Interviewer: The target is a GAF domain-containing protein from Alteromonadaceae: MLSKSPISTSLLTKQQLLSVIDAQTEIIRKHLNPTQIMERMAELASDLTFASGGVVELAEGDEMVYMAATGLARNNIGLRLKANTSLSGLCIQKGQVLNCQDANTDNRVDAEACERVGLRSMLVVPLQTDGQLVGVLKVFSAKTNAFDDVDVQILQLIASVISAAIASGGAR

The starting antibody Fv, numbered sequentially along each chain, is: VH: QVQLVESGGGLIQPGGSLRLSCAVSGFTISDYFMTWVRQAPGKGLEWVSVINLRGYTRYADSVVGRFTISRDNSKNTLYLQMNSLRAEDTAVYYCASENVLLSGGEYLAYWGQGTLVTVSS VL: DIQMTQSPSTLSASVGDRVTITCRASQSIYNNLAWYQQKPGKAPKLLIYDASKLYSGVPSRFSGSGSGTEFTLTISSLQPDDFATYYCQQEGSYRRYTFGQGTKVDIK

This is the structural model for those sequences.
């Protein structure tokens, strides 16, 4: 279960914080729908973490569905992964931030799915609306061990924006 | 053929400002992470700054708040604006590129020849 | 930041020698390590990336090994062109590159 505590931003720079604020302003000013919000936020997450791509996945039954994807994953929108064999599904099950340092040696990941996307490490944070875990925000890299505690704070902050958009407009 | 050419180095007093340029040919700089690395005389290499494909930037602690990396895509040129210069900023400054589109592209494959910045009174 | 420590700081070797340079990271960097060669007055040149992968155009006498915190650059048979300073480099998760202090390979 996700904590109700405020998201920590103590490691974030002014540039990182202002980038999230600017994206929130764009969402409001341009009246972006939930799909557009997920796309913009996946792009921002990838950019701020210097990742190879970003993904928003929503849970549908026993699967995780790529709802937005950027970078190396951009041709994989609509990809479906079994929740019970994926790190994204485990993230929802545990309600915890998960950091995969090497997809080739981490038994929590679907190695075949990671190979198709070309990723070696990833950082996954849960999306929560009305106390329910509904999806994840994920960034990934072709490098091992690409993400640290600064990146966790970035993704948690961006995930709160995505979660708010899902709650208000519905992504279905 | 890839070529990176730095310019704008010279002698400057402490507290002064200087802008370095890196003219790039052989690839489009907006497709790559672009980096500045410096080397004090007789010393090792020190990373300075990076700009990613979208223009987001990161800086070494020794220069944050004083140096600004930027680019002009129409001129295919990378810049380093250096303000509030100190004696410890004396170094040869190299621009370099990271090819993030290749598998394992975390390495600096292309380097310029460097330009010397000397900060002394 | 992750500190990178090279050893030795200098070494003397003859043409034909096997040369080994080590690089230690202050924390695990997995295989996120590159090796560079630099000659006086010249920019560094990339030799090895991902700890062990040979960059295009680099002679096969160069090889890299290691993972985690311990890494090795090996020159199997030193050539006259190989007298230079060698640097290891890690790339952290937030693109804060750290270089080792360098190892100078001098002619004996």
């Amino acid at each position: 279960m996700l904590s109700k505590s405020p998201i920590s931003t103590s490691l974030l720079t002014k540039q990182q914080l202002l980038s999230v604020i600017d994206a929130q302003t764009e969402i409001i000013r341009k009246h972006l729908n939930p799909t557009q919000i997920m796309e913009r936020m996946a792009e921002l997450a990838s950019d701020l973490t210097f990742a190879s791509g970003g993904v928003v996945e929503l849970a549908e039954g026993d699967e995780m569905v790529y709802m937005a994807a950027t970078g190396l994953a951009r041709n994989n929108i609509g990809l479906r992964l079994k929740a019970n064999t994926s790190l994204s599904g485990l993230c929802i099950q545990k309600g915890q931030v998960l950091n995969c340092q090497d997809a080739n040696t981490d038994n929590r990941v679907d190695a075949e799915a990671c190979e198709r996307v070309g990723l070696r490490s990833m950082l996954v944070v849960p999306l929560q609306t009305d106390g329910q875990l509904v999806g994840v925000l994920k960034v990934f890299s072709a490098k091992t061990n690409a993400f640290d505690d600064v990146d966790v704070q970035i993704l948690q902050l961006i995930a709160s924006v995505i979660s708010a958009a899902i709650a208000s407009g519905g992504a279905r | 053929q890839v070529q990176l050419v730095e310019s704008g180095g010279g002698l400057i007093q402490p507290g002064g400002s200087l802008r370095l340029s890196c003219a790039v040919s052989g690839f489009t700089i907006s497709d790559y992470f672009m980096t500045w690395v410096r080397q004090a005389p007789g010393k090792g290499l020190e990373w300075v700054s990076v700009i990613n494909l979208r223009g987001y930037t990161r800086y070494a602690d020794s220069v944050v708040g004083r140096f600004t990396i930027s680019r002009d895509n129409s001129k295919n040129t990378l810049y380093l604006q250096m303000n509030s210069l100190r004696a410890e900023d004396t170094a040869v400054y190299y621009c370099a590129s990271e090819n993030v589109l290749l598998s394992g592209g975390e390495y600096l494959a292309y380097w310029g020849q460097g330009t010397l910045v000397t900060v002394s009174s | 930041d992750i500190q990178m420590t090279q050893s030795p700081s200098t070494l003397s070797a003859s043409v034909g020698d096997r040369v080994t340079i080590t690089c230690r990271a202050s924390q695990s960097i997995y295989n996120n390590l590159a090796w560079y060669q630099q000659k006086p007055g010249k920019a560094p040149k990339l030799l090895i990336y991902d700890a062990s992968k040979l960059y295009s155009g680099v002679p096969s006498r160069f090889s890299g090994s290691g993972s985690g915190t311990e890494f090795t650059l090996t020159i199997s048979s030193l050539q006259p062109d190989d007298f230079a300073t060698y640097y290891c480099q890690q790339e952290g998760s937030y693109r804060r590159y750290t270089f080792g202090q360098g190892t100078k390979v001098d002619i004996k």

Designer: All structures and effects on binding here are model predictions, with nothing measured.

Interviewer: The first mutant is heavy-chain T57S with light-chain S93L. T57 hydrogen-bonds to target Q15, and S93 grazes target N145. What happens?

Designer: It ranks worse, so the parent sequence stays. The model cannot place it reliably, which leaves the cause open.

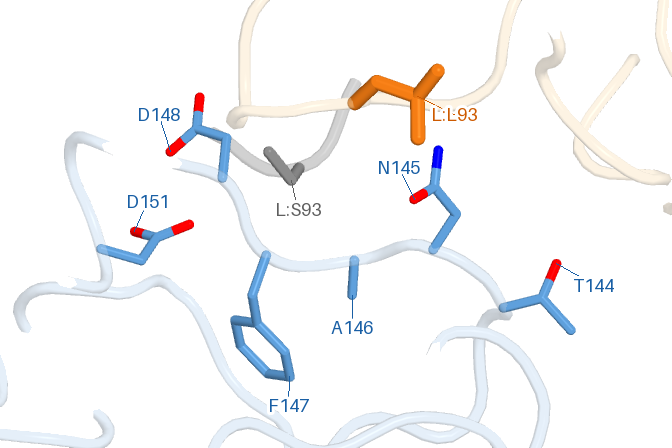
Light-chain S93L, overlaid on the parent pose near target N145 and A146, with the old side chain gray, the new one orange and target residues blue. Here and below, any dashes link polar atoms that lie close in one sampled model; a bond that most other predictions lack is treated as absent in the text.

Interviewer: What about light-chain S93T/R95G? R95 lies against target F50 and hydrogen-bonds to its backbone.

Designer: This ranks better and becomes the parent sequence. T93 packs against target A146, while G95 makes no lasting contact. Threonine's extra methyl may improve the fit, or glycine may relax the loop.

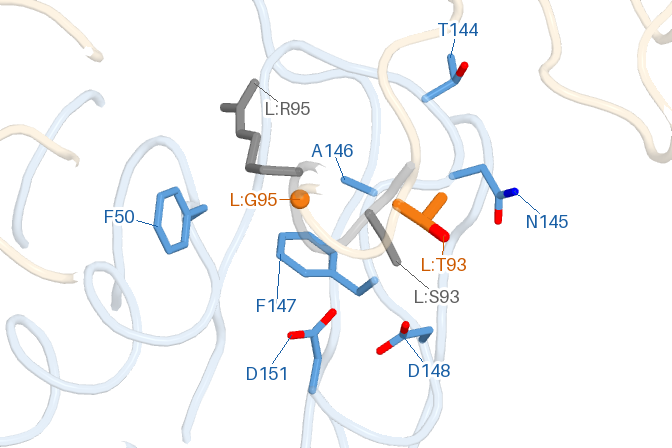
Light-chain S93T/R95G with target F50, N145 and A146.

Interviewer: Next is light-chain E91Y/Y94E. E91 packs on target K143 and forms a salt bridge with it; Y94 currently has no stable contact.

Designer: The mutant ranks far worse, with no dependable pose. Taking an acid from beside the lysine could be costly, as could adding one near target D148.

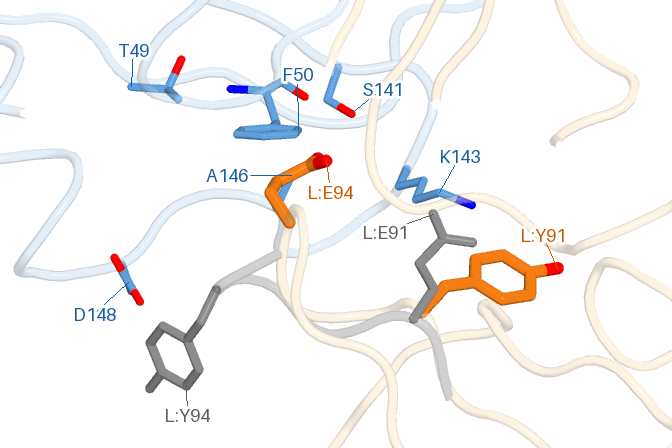
Light-chain E91Y/Y94E, overlaid on the parent pose near target K143 and D148.

Interviewer: And heavy-chain R58N with light-chain E91M? R58 rests on target F50 and pairs with target D151, while E91 pairs with target K143.

Designer: Far worse, and the binding position is uncertain. Neither neutral replacement can form a salt bridge, which may explain the drop.

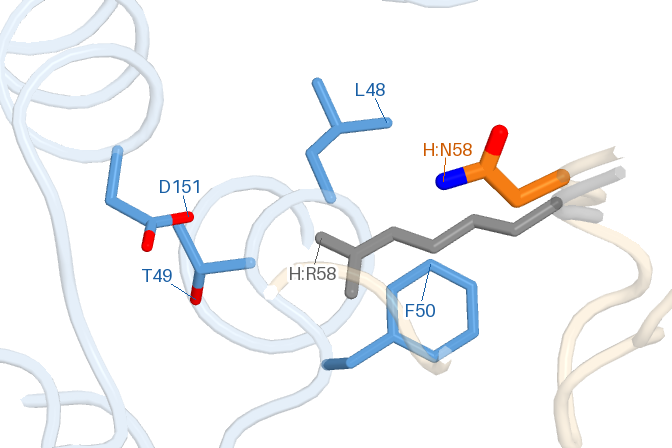
Heavy-chain R58N near target F50 and D151.

Interviewer: Take heavy-chain N52Y/T57Q. N52 hydrogen-bonds to the backbone of target D47 and touches target F50; T57 bonds to target Q15.

Designer: That ranks far worse, and no trustworthy pose emerges. Tyrosine may be too bulky where a small amide meets the target backbone, though the longer glutamine could contribute.

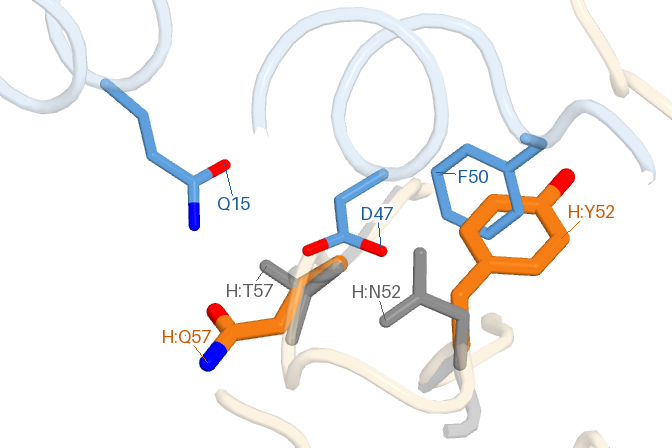
Heavy-chain N52Y/T57Q, overlaid on the parent pose near target Q15, D47 and F50.

Interviewer: How does heavy-chain F33Y with light-chain Y94I fare? F33 packs against target F50, and Y94 still lacks a consistent partner.

Designer: It ranks far worse. Both new residues pack on target F50, and Y33 adds a hydrogen bond to its backbone, so the contacts don't explain the result.

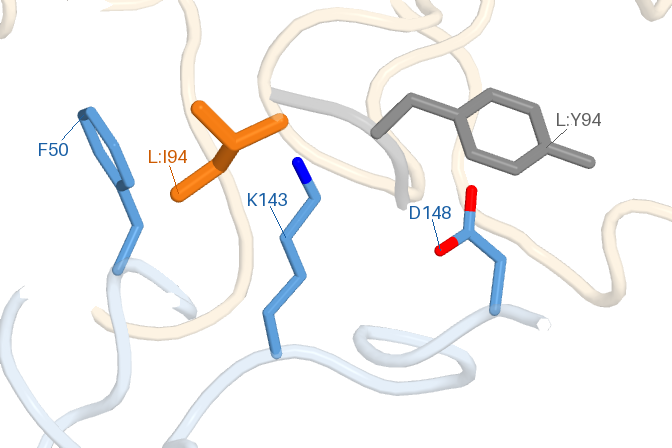
Light-chain Y94I near target F50, K143 and D148.

Interviewer: Now heavy-chain R58I with light-chain Y30T. R58 contacts target F50 and D151. Y30 hydrogen-bonds to target Q101 and lies across Q101, D102, T144 and N145.

Designer: The ranking is far worse, without a reliable pose. Threonine probably cannot span the surface the tyrosine ring covers, and isoleucine lacks arginine's charge and reach.

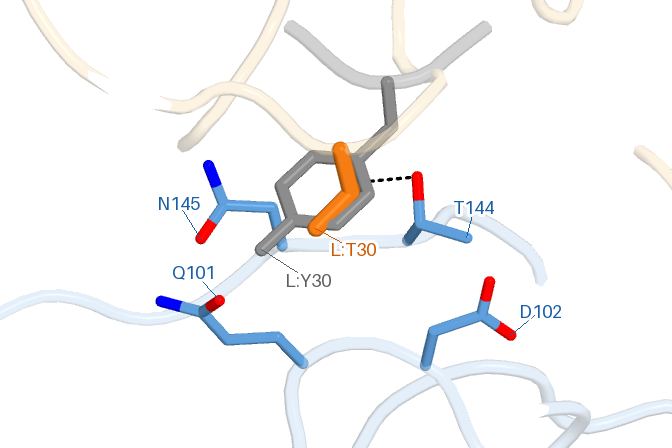
Light-chain Y30T with target Q101, D102, T144 and N145.

Interviewer: What of heavy-chain N52I/Y56L? N52 has its backbone bond to target D47, and Y56 sits on target D47 and L48.

Designer: This pair ranks far worse and cannot be placed with confidence. Isoleucine's side chain cannot hydrogen-bond, and leucine may cover the target's helix less well than a flat ring.

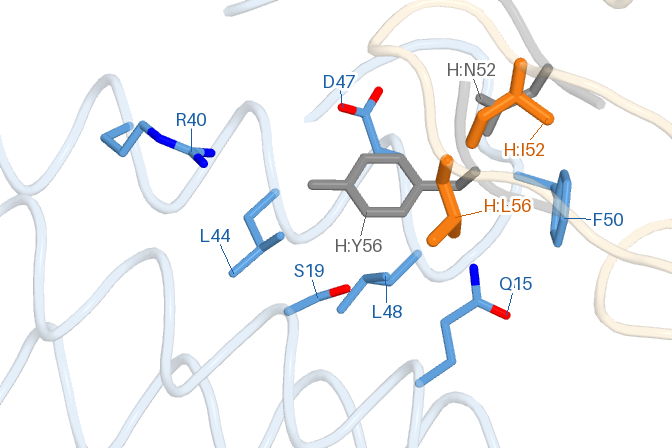
Heavy-chain N52I/Y56L near target D47, L48 and F50.

Interviewer: Consider heavy-chain R54N with light-chain N31D. R54 forms salt bridges with target E43 and D47, while N31 only brushes target R120 and T144.

Designer: The mutant ranks far better and is the new parent sequence. N54 hydrogen-bonds to both acids and still packs on D47. D31 gains a salt bridge with target R120 and a hydrogen bond to T144. Elsewhere, heavy-chain L101 meets target G71, heavy-chain T57 loses its bond to target Q15, and light-chain K53 comes near the like-charged R120. Plausibly the new charge pair helps while asparagine suffices for the acids, but the edits aren't tested separately.

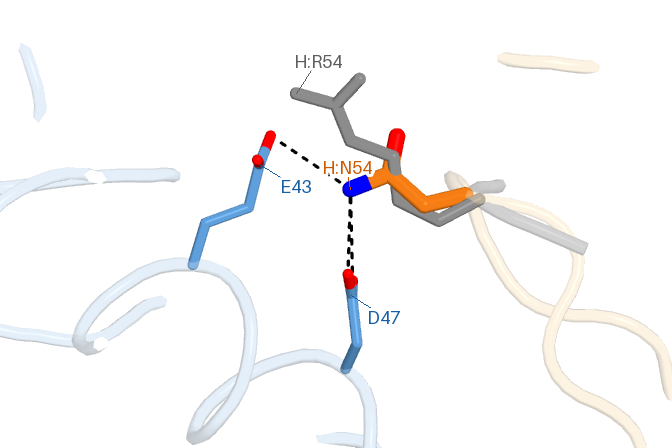
Heavy-chain R54N with target E43 and D47.

Interviewer: Then comes heavy-chain R58M with light-chain N32H. R58 now just packs on target F50. N32 touches target T144, hydrogen-bonding to its side chain and backbone.

Designer: It ranks far worse. M58 stays on F50, while H32 keeps only the backbone bond and packs on target N145. The pose shifts: heavy-chain T57 bonds to target Q15 through its backbone, but heavy-chain N54 loses target E43, light-chain Y30 loses its bond to target Q101, and the light-chain D31 bridge to target R120 breaks. The bulkier histidine may be displacing the antibody, though methionine could share the blame.

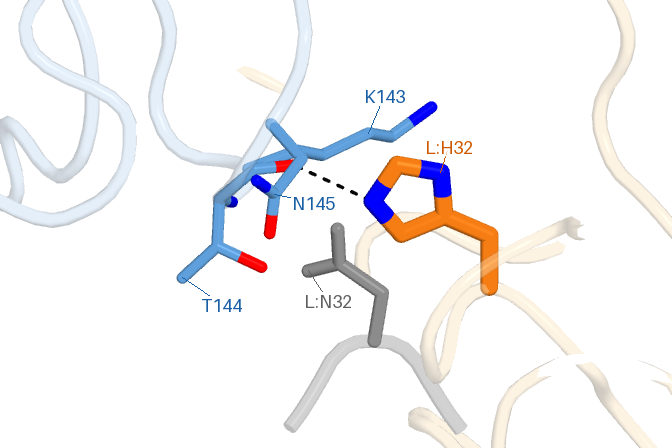
Light-chain N32H beside target K143, T144 and N145.

Interviewer: And heavy-chain T57L/R58N? T57 now skims target Q15 and F50, with R58 against F50.

Designer: Far worse, with the pose unresolved. R58 has no salt bridge to lose here, so its long side chain may matter for packing, although leucine could also be responsible.

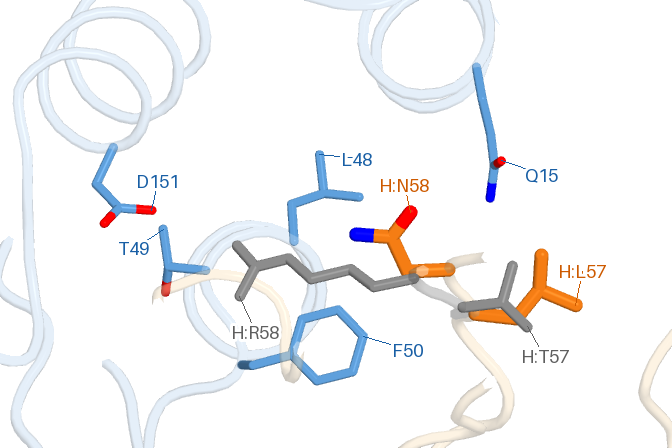
Heavy-chain T57L/R58N near target Q15, L48 and F50.

Interviewer: Suppose we take heavy-chain E98K with light-chain E91Q. Both glutamates form salt bridges with target K143.

Designer: That mutant ranks far worse. K98 makes no sustained contact, and Q91 hardly reaches K143. Heavy-chain Y56 trades target F50 for L44, and heavy-chain L101 leaves target G71, while hydrogen bonds appear to target Q15 and L48. The likeliest cause is that K143 loses two acidic partners and faces a new positive charge.

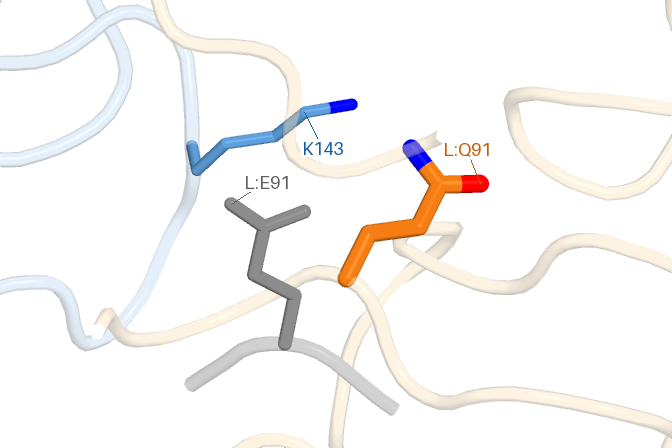
Light-chain E91Q beside target K143.

Interviewer: What does heavy-chain V100T/G104T do? V100 lightly touches target S52 and L72, and G104 grazes target G118.

Designer: It ranks worse. T100 keeps only a faint contact with S52, T104 has no steady one, and heavy-chain L101 comes off target G71, despite added contacts with target L44 and L48. A more polar residue at 100 or a less flexible one at 104 may reshape the loop.

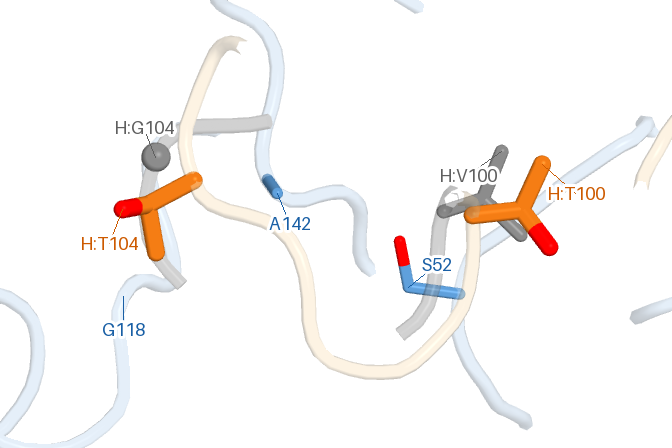
Heavy-chain V100T/G104T near target S52, G118 and A142.

Interviewer: How about heavy-chain S103P with light-chain Y94N? S103 brushes target G118. Y94 now packs on target F50 and hydrogen-bonds to target S141.

Designer: This ranks better and becomes the parent sequence. P103 packs against target L72, N94 hydrogen-bonds to target D148, and heavy-chain E106 picks up a bond to S141. Proline may steady the loop against a nonpolar patch, and the amide seems suited to the aspartate; either could account for the gain.

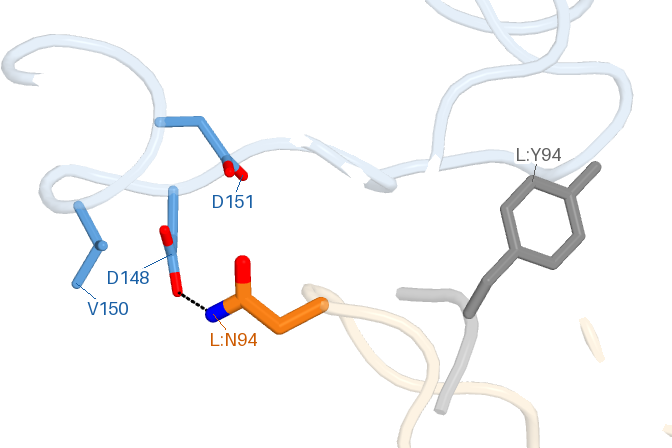
Light-chain Y94N near target D148, V150 and D151, with the earlier binder overlaid on the new pose.

Interviewer: Which design is best overall?

Designer: That last one, which ranks far better than the start and has a confident predicted interface. It carries heavy-chain R54N/S103P and light-chain N31D/S93T/Y94N/R95G: VH: QVQLVESGGGLIQPGGSLRLSCAVSGFTISDYFMTWVRQAPGKGLEWVSVINLNGYTRYADSVVGRFTISRDNSKNTLYLQMNSLRAEDTAVYYCASENVLLPGGEYLAYWGQGTLVTVSS VL: DIQMTQSPSTLSASVGDRVTITCRASQSIYDNLAWYQQKPGKAPKLLIYDASKLYSGVPSRFSGSGSGTEFTLTISSLQPDDFATYYCQQEGTNGRYTFGQGTKVDIK

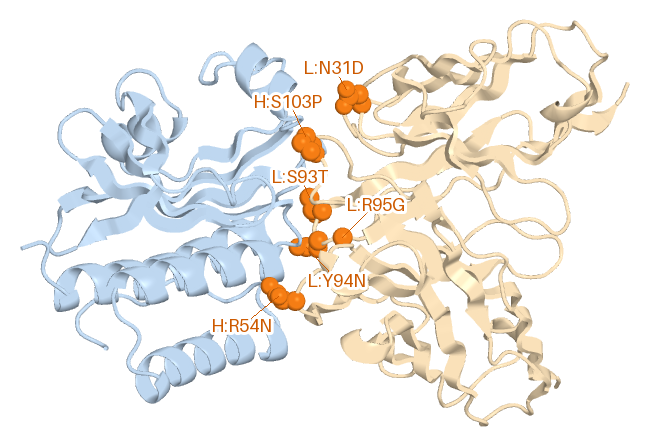
The final complex, with the target pale blue, the binder pale orange and side chains changed from the start as orange spheres.

Interviewer: So what does this target want from a binder?

Designer: Every mutant pairs two edits, so individual preferences are inferences. The predictions favor enclosing target F50 with heavy-chain F33, V50, Y56 and the long R58, plus a small amide at heavy-chain 52 to bond with the backbone of target D47. At heavy-chain 54, neutral asparagine serves target E43 and D47.

They favor acids around the target's positive charges: light-chain D31 for R120, and light-chain D50 and E91 with heavy-chain E106 around K143. Light-chain 30 suits an aromatic ring across target Q101, D102, T144 and N145. Small polar residues at light-chain 93 and 94 fit target D148, and nonpolar heavy-chain L101 and P103 cover target G71 and L72.

They disfavor stripping acids from around target K143, replacing heavy-chain N52 or R58, enlarging light-chain N32, and shrinking light-chain Y30 or heavy-chain Y56.